The target is MgrA, a helix-turn-helix transcriptional regulator from an unclassified Cetobacterium.

Its sequence: MNENLAFLVSKLSRYQKKYLNTCLKNTDLEDSQAIVLLKIKEYKSLTPKELFEMRIVEKSSITKILKKLEELEYIKKVYSNNDGRSYSVVVTKKGFEMCSFIEKILLELNLLYKKLASNTFFDDLTKILNEVYDEYI

The starting 69-residue minibinder: MELSSEEEERRKELEAQLKKALEIYDALEAIRQKFLESGSSDDPGFLDRIIDRYEQAVDRIAQLKQLLQ

Predicted structure:
């Protein structure tokens, strides 16, 4: 039975979003906010421009997500001494504790994916994502 | 006014400090990832002690990146 790959990708994305939000239900975060928080941790510090250039969320969402994460004290701004208005965001101690919780959720989800899919699947998915960006974005 | 020699020395020192701070962060992250993968609860305070050092490291990295821009 040949099912449309684009529909399968859409379904997997929706199921993952539901799974993550269910795991986050007793927290003050949604899946997109959790993902942005982890990206800030991964890169140690990021400007809003650098975060937008990663294309993991819409530009219009970046400012709202950063504001929410700062209000929750998961991130803080680090201002430039030279520019007074330029800043990077970094993860706070509270944010890092939340990152550890989110990373455990993702570890369990990735173990399930690796149990169900071959290593070839992960390499191919990565290749598709990189090529779609270069061809169409 | 040409103070490029002093500016070059300061930039070189800041770059060395950034490299060291990044190495510390990466070492802490590797340790933390091994702890999370093991699923161990033998030392419940371990993550808290590592997280304190993370916060110090990311503050330093962000400051150094800003000074080098």
């Amino acid at each position: 039975m040949n099912e449309n790959l684009a529909f399968l990708v859409s379904k997997l994305s929706r199921y993952q979003k539901k799974y993550l939000n269910t795991c986050l239900k007793n927290t003050d975060l949604e899946d997109s906010q959790a993902i942005v928080l982890l990206k800030i941790k991964e890169y140690k510090s990021l400007t809003p421009k650098e975060l937008f250039e990663m294309r993991i969320v819409e530009k219009s969402s970046i400012t709202k997500i950063l504001k929410k994460l700062e209000e929750l004290e998961y991130i803080k701004k680090v201002y430039s001494n030279n520019d007074g208005r330029s800043y990077s965001v970094v993860v706070t101690k509270k944010g890092f504790e939340m990152c550890s919780f989110i990373e455990k959720i993702l570890l369990e989800l990735n173990l399930l994916y690796k149990k169900l899919a071959s290593n070839t699947f992960f390499d191919d998915l990565t290749k598709i994502l990189n090529e779609v960006y270069d061809e169409y974005i | 006014m040409e103070l490029s020699s002093e500016e070059e020395e300061r930039r070189k020192e800041l770059e060395a400090q950034l490299k060291k701070a990044l190495e510390i962060y990466d070492a802490l992250e590797a340790i933390r990832q091994k702890f999370l993968e093991s699923g161990s609860s033998d030392d419940p305070g371990f993550l808290d002690r590592i997280i304190d050092r993370y916060e110090q490291a990311v503050d330093r990295i962000a400051q150094l990146k800003q000074l080098l821009q």

The site spans target helices carrying K41, K93, F96 and E103, strands carrying K76, V78 and V90, and a loop carrying K44 and S45. All structures and outcomes here are computed predictions, and real binding may differ. Each variant makes one substitution in the binder and is compared with the running best, initially the starting design.

## Variant 1: D52N

D52N, in binder helix 2, leaves predicted binding about the same. It removes a negative charge, but neither version docks convincingly, so there are no contacts to interpret.

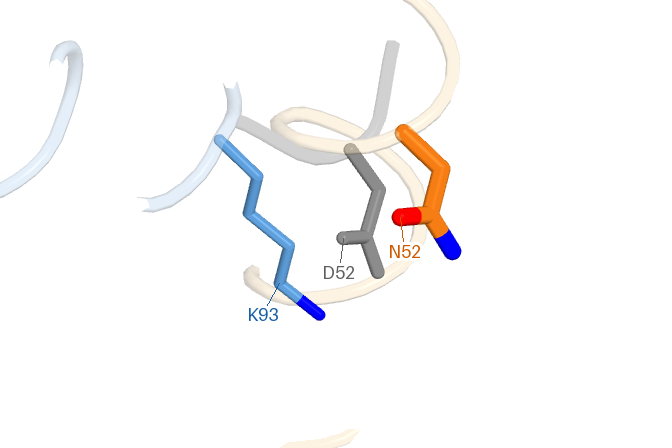
D52N with target K93, showing the old side chain in gray, the new in orange and the target in blue. Each close-up shows one of several predicted models, with close polar atoms joined by dashes; a bond that most other predictions lack is treated as absent in the text.

## Variant 2: E37L

E37L, in helix 1, is also expected to make little difference. Trading an acid for a hydrophobic side chain still leaves the binder without a settled position.

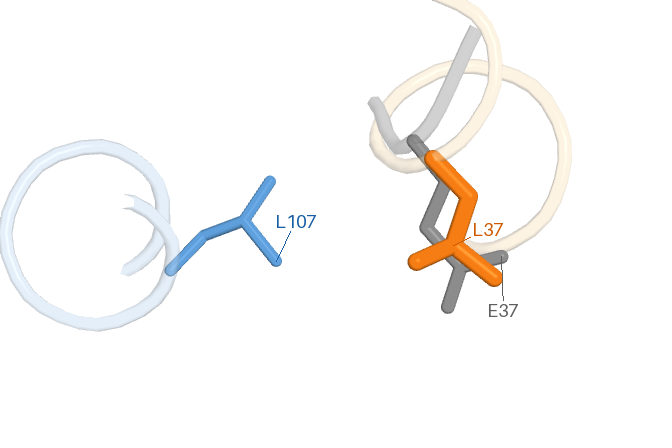
E37L with target L107.

## Variant 3: E55R

With E55R in helix 2, the design is predicted to bind worse. A charge reversal may be unwelcome near so many target lysines, but without a reliable pose that is conjecture. The starting design remains the running best.

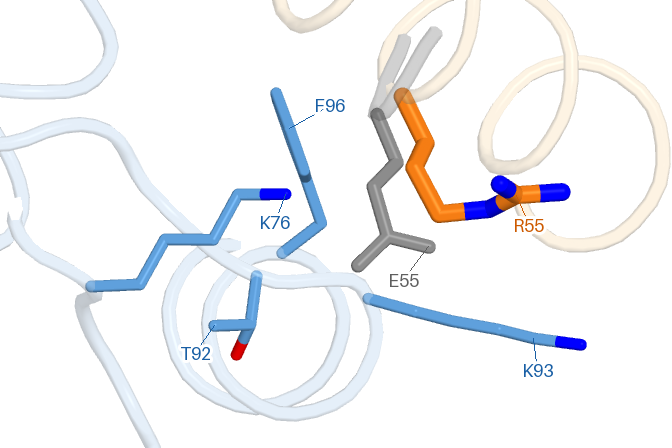
E55R with target K76, T92, K93 and F96.

## Variant 4: K65R

K65R, in helix 2, is predicted to bind better and is carried forward. The binder now takes a defined pose, with R65 hydrogen bonding to target S45 and the backbone of Y43 and S45. Since the charge is unchanged, the gain probably comes from arginine's broad guanidinium group, which can donate hydrogen bonds to neighbouring acceptors at once.

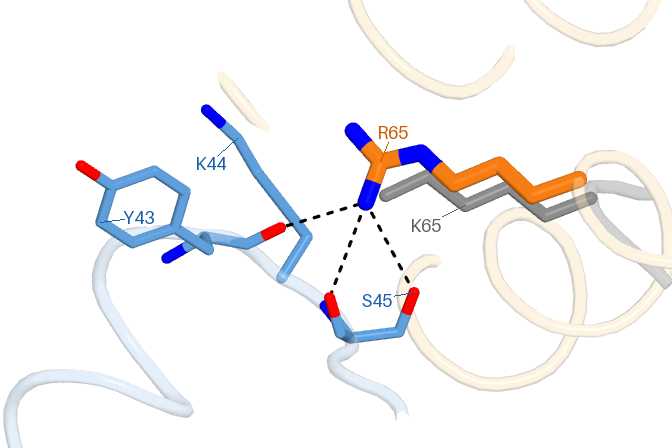
K65R with target Y43, K44 and S45.

## Variant 5: D59V

D59V, in helix 2, gives what is expected to be a stronger binder and joins K65R in the running best. A salt bridge to target K76 gives way to packing against V78, while binder E55 shifts its packing from target K93 to K76. Nonpolar contact with the strand may be worth more here than the ion pair.

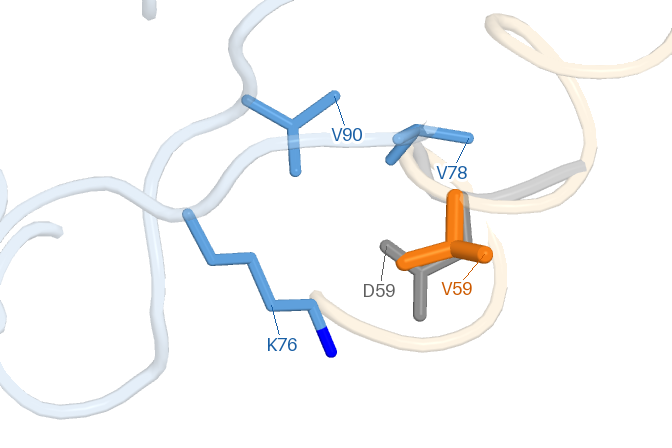
D59V with target K76, V78 and V90.

## Variant 6: R65M

R65M is predicted to bind far worse, so arginine stays. Methionine is long, but its side chain cannot donate the hydrogen bonds to target Y43 and S45, and the defined pose disappears. Lysine gave no clear pose either, suggesting that neither length nor charge alone is enough.

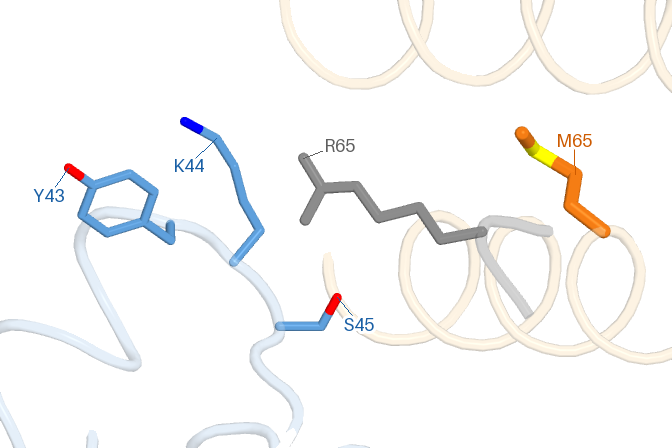
R65M laid onto the earlier design's pose, with target Y43, K44 and S45.

## Variant 7: Y54M

Y54M, in helix 2, is expected to be a far stronger binder and becomes the running best. Both side chains lie against target F96, and the new contacts appear on binder helix 1: D26 forms a salt bridge with target K44, while Q33 hydrogen bonds to target E103 and L36 packs against it. The slimmer, flexible methionine plausibly lets that helix settle closer.

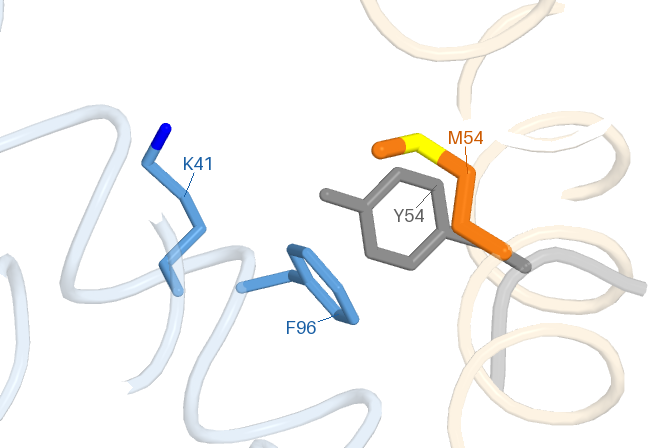
Y54M with target K41 and F96.

## Variant 8: L22W

L22W, in helix 1, is predicted to bind worse and is dropped. Leucine rests against target K44, whereas tryptophan only grazes it. Binder R65 also gains a salt bridge to target E50 but loses its bond to the Y43 backbone, so the bulky ring may disturb the fit around the loop.

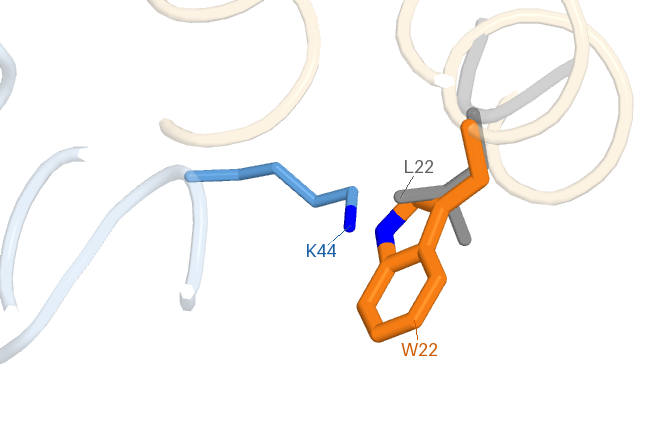
L22W with target K44.

## Variant 9: E29V

Predicted binding hardly moves with E29V in helix 1, and the running best stands. Glutamate pairs with target K41 but sits near the like charge of E103; valine makes no lasting contact. The links from binder Y25 to target K41 and from D26 to K44 also go, as does binder R32's unfavorable approach to K41. Lost attraction and relieved repulsion may cancel.

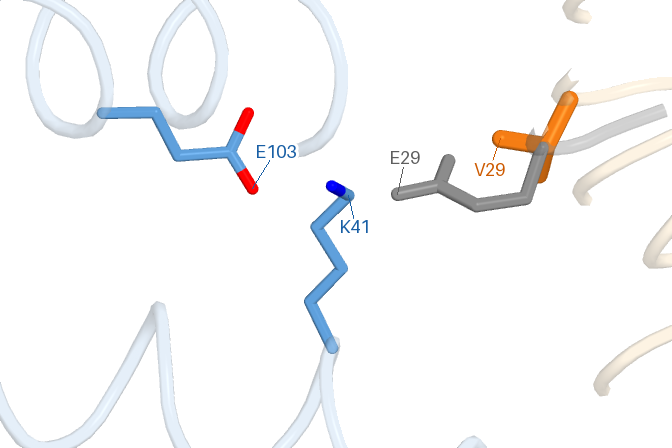
E29V with target K41 and E103.

## Variant 10: V58Y

V58Y, in helix 2, is expected to be a weaker binder and is not kept. Valine fits among target K44, V90 and F96. Tyrosine also reaches V91, and new contacts form elsewhere, but binder Y25 loses its hold on target K41 and F96, and D26 its salt bridge to K44. The larger ring seems to displace part of helix 1.

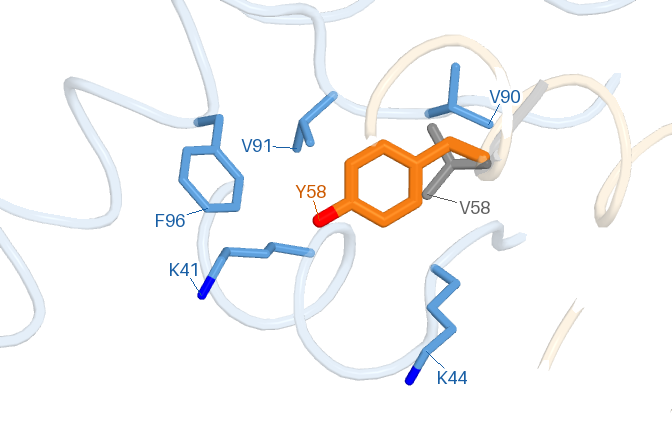
V58Y with target K41, K44, V90, V91 and F96.

## Variant 11: D48S

D48S, in helix 2, is predicted to bind about as well, so aspartate stays. The salt bridge to target K93 becomes a hydrogen bond, a loss perhaps offset by removing a negative charge near target E97.

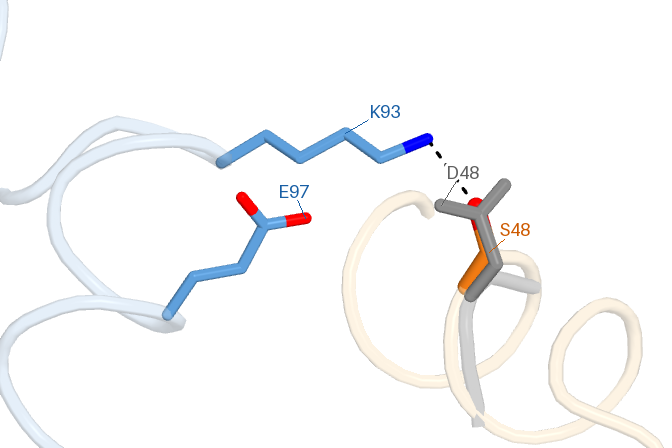
D48S with target K93 and E97.

## Variant 12: Q66L

Q66L, near the end of helix 2, leaves expected binding essentially unchanged and is not adopted. Glutamine hydrogen bonds to the target's V78 backbone and touches S80, while leucine packs against V78, Y79, S80 and Y87. The broader packing apparently just compensates for the lost bond.

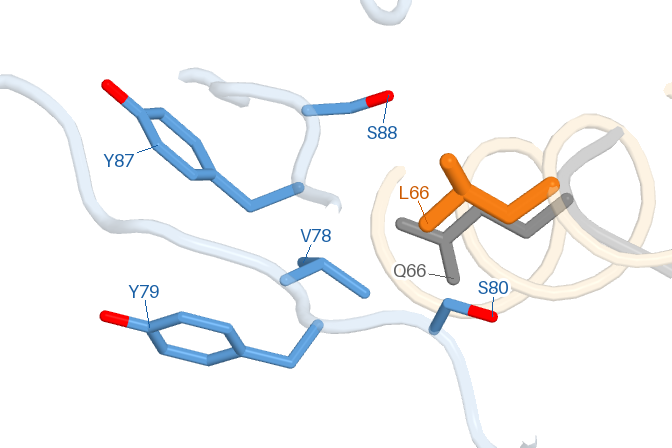
Q66L with target V78, Y79, S80, Y87 and S88.

## Variant 13: R32Y

R32Y, in helix 1, is predicted to bind no better or worse, and arginine remains. Tyrosine keeps the hydrogen bond to target S100 but gives up the E103 salt bridge, and binder Y25, Q33 and L36 also lose contacts. Relief of repulsion from target K41 may balance this.

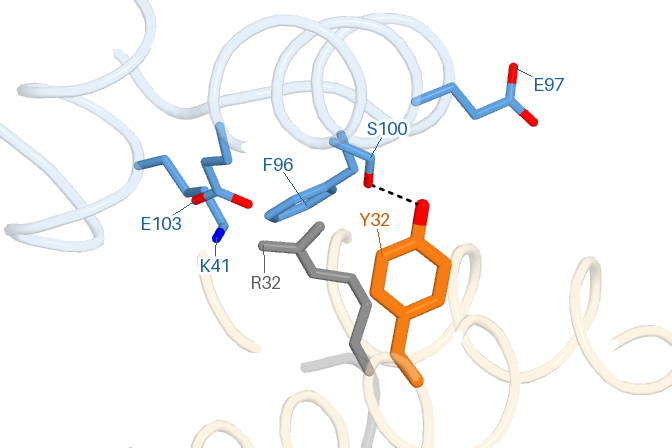
R32Y with target K41, F96, E97, S100 and E103.

## Variant 14: I50V

I50V, in helix 2, has no appreciable effect on predicted binding and is set aside. Neither side chain consistently touches the target, so the missing methyl group presumably matters little to the interface.

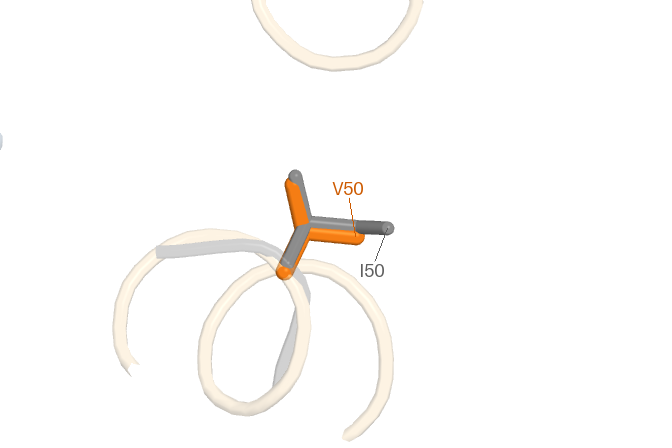
I50V, with no target residue near enough to draw.

## Variant 15: L22A

With L22A, the design is expected to bind about equally well, and leucine is retained. Alanine still packs against target K44. Taken with the tryptophan result, this suggests the position tolerates trimming more readily than added bulk.

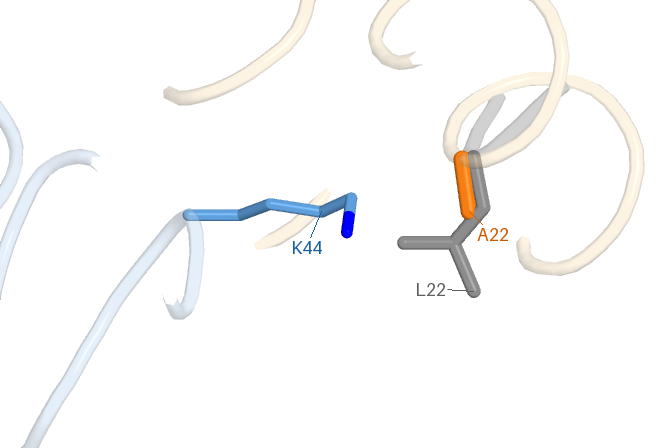
L22A with target K44.

## Variant 16: L36K

L36K, in helix 1, is predicted to bind much like the running best, which stands. Packing against target S100 and E103 becomes a hydrogen bond to S100. Binder Y25 loses its bond to target K41 and R32 its salt bridge to E103, but binder E29 no longer sits near E103's negative charge, which may even things out.

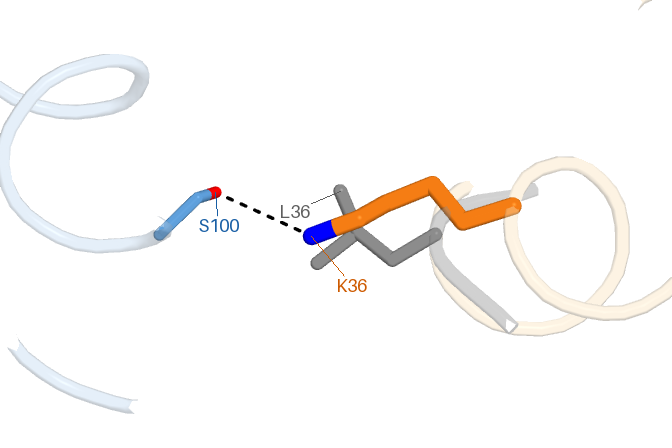
L36K with target S100, the old binder laid onto the new pose.

## Variant 17: D48Y

Expected binding stays level with D48Y, which is not carried forward. Tyrosine gives up the salt bridge to target K93 and only brushes E97. As with serine, the result suggests that aspartate's attraction to K93 is largely offset by repulsion from E97.

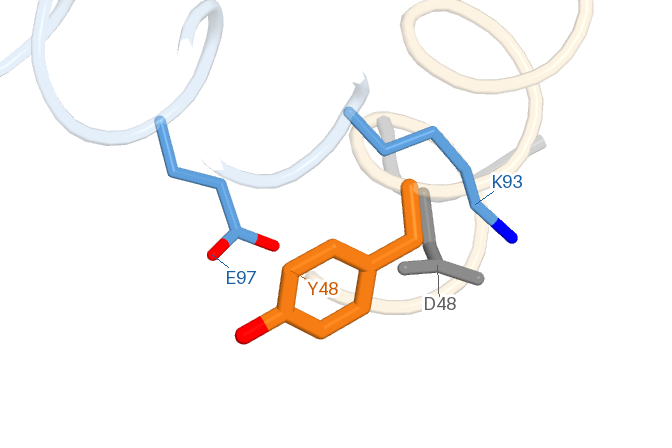
D48Y with target K93 and E97.

## Variant 18: Q66D

Q66D is predicted to bind about the same, so glutamine stays. Aspartate loses the bond to the target's V78 backbone, but still touches S80 and hydrogen bonds to it and to the N81 backbone. This stretch of the target seems to offer comparable options to quite different side chains.

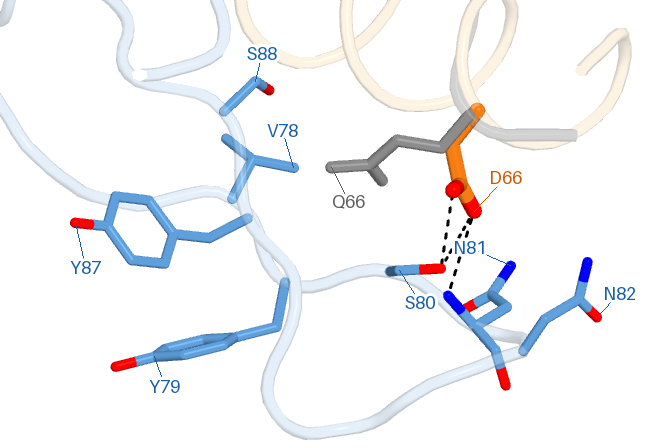
Q66D with target V78, Y79, S80, N81, N82, Y87 and S88.

## The resulting design

The best design overall carries K65R, D59V and Y54M, and is predicted to bind far better than the start.

Its sequence: MELSSEEEERRKELEAQLKKALEIYDALEAIRQKFLESGSSDDPGFLDRIIDRMEQAVVRIAQLRQLLQ

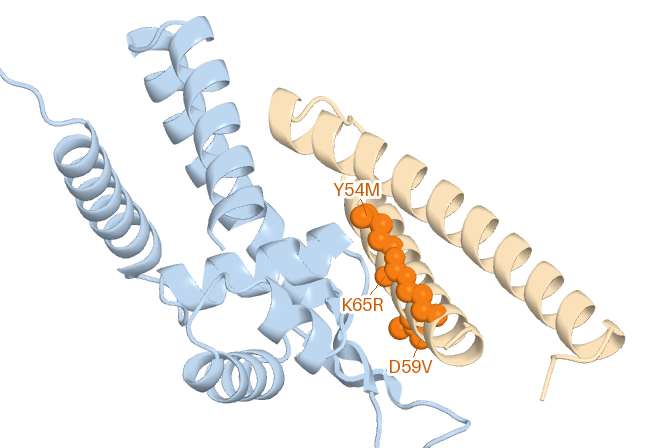
The whole final complex, with the target pale blue, the binder pale orange and the substituted side chains as orange spheres.

## What the target wants

The predictions favor arginine at binder position 65, hydrogen bonding to target Y43 and S45; neither lysine nor methionine gives a defined pose. Around target F96, they favor hydrophobic side chains of modest size, with methionine at 54 and valine at 58 each preferred to tyrosine. Binder Y25 and I51 complete that cluster, though neither is varied. Valine is preferred to aspartate at 59, although its contact with target V78 does not persist in the final model.

Binder acids meet the surrounding target lysines: D26 pairs with K44, E29 with K41, D48 and D52 with K93, and E55 with K76. Where a salt bridge also brings like charges together, as at binder positions 29, 32 and 48, it can be given up at little predicted cost. Positions 36, 50 and 66 also tolerate the replacements tried.

The predictions argue against replacing R65, putting arginine at 55, or placing the large aromatics tried at 22, 54 and 58. They favor side chains that let both binder helices sit against the target, since a residue that touches more by itself can cost contacts elsewhere.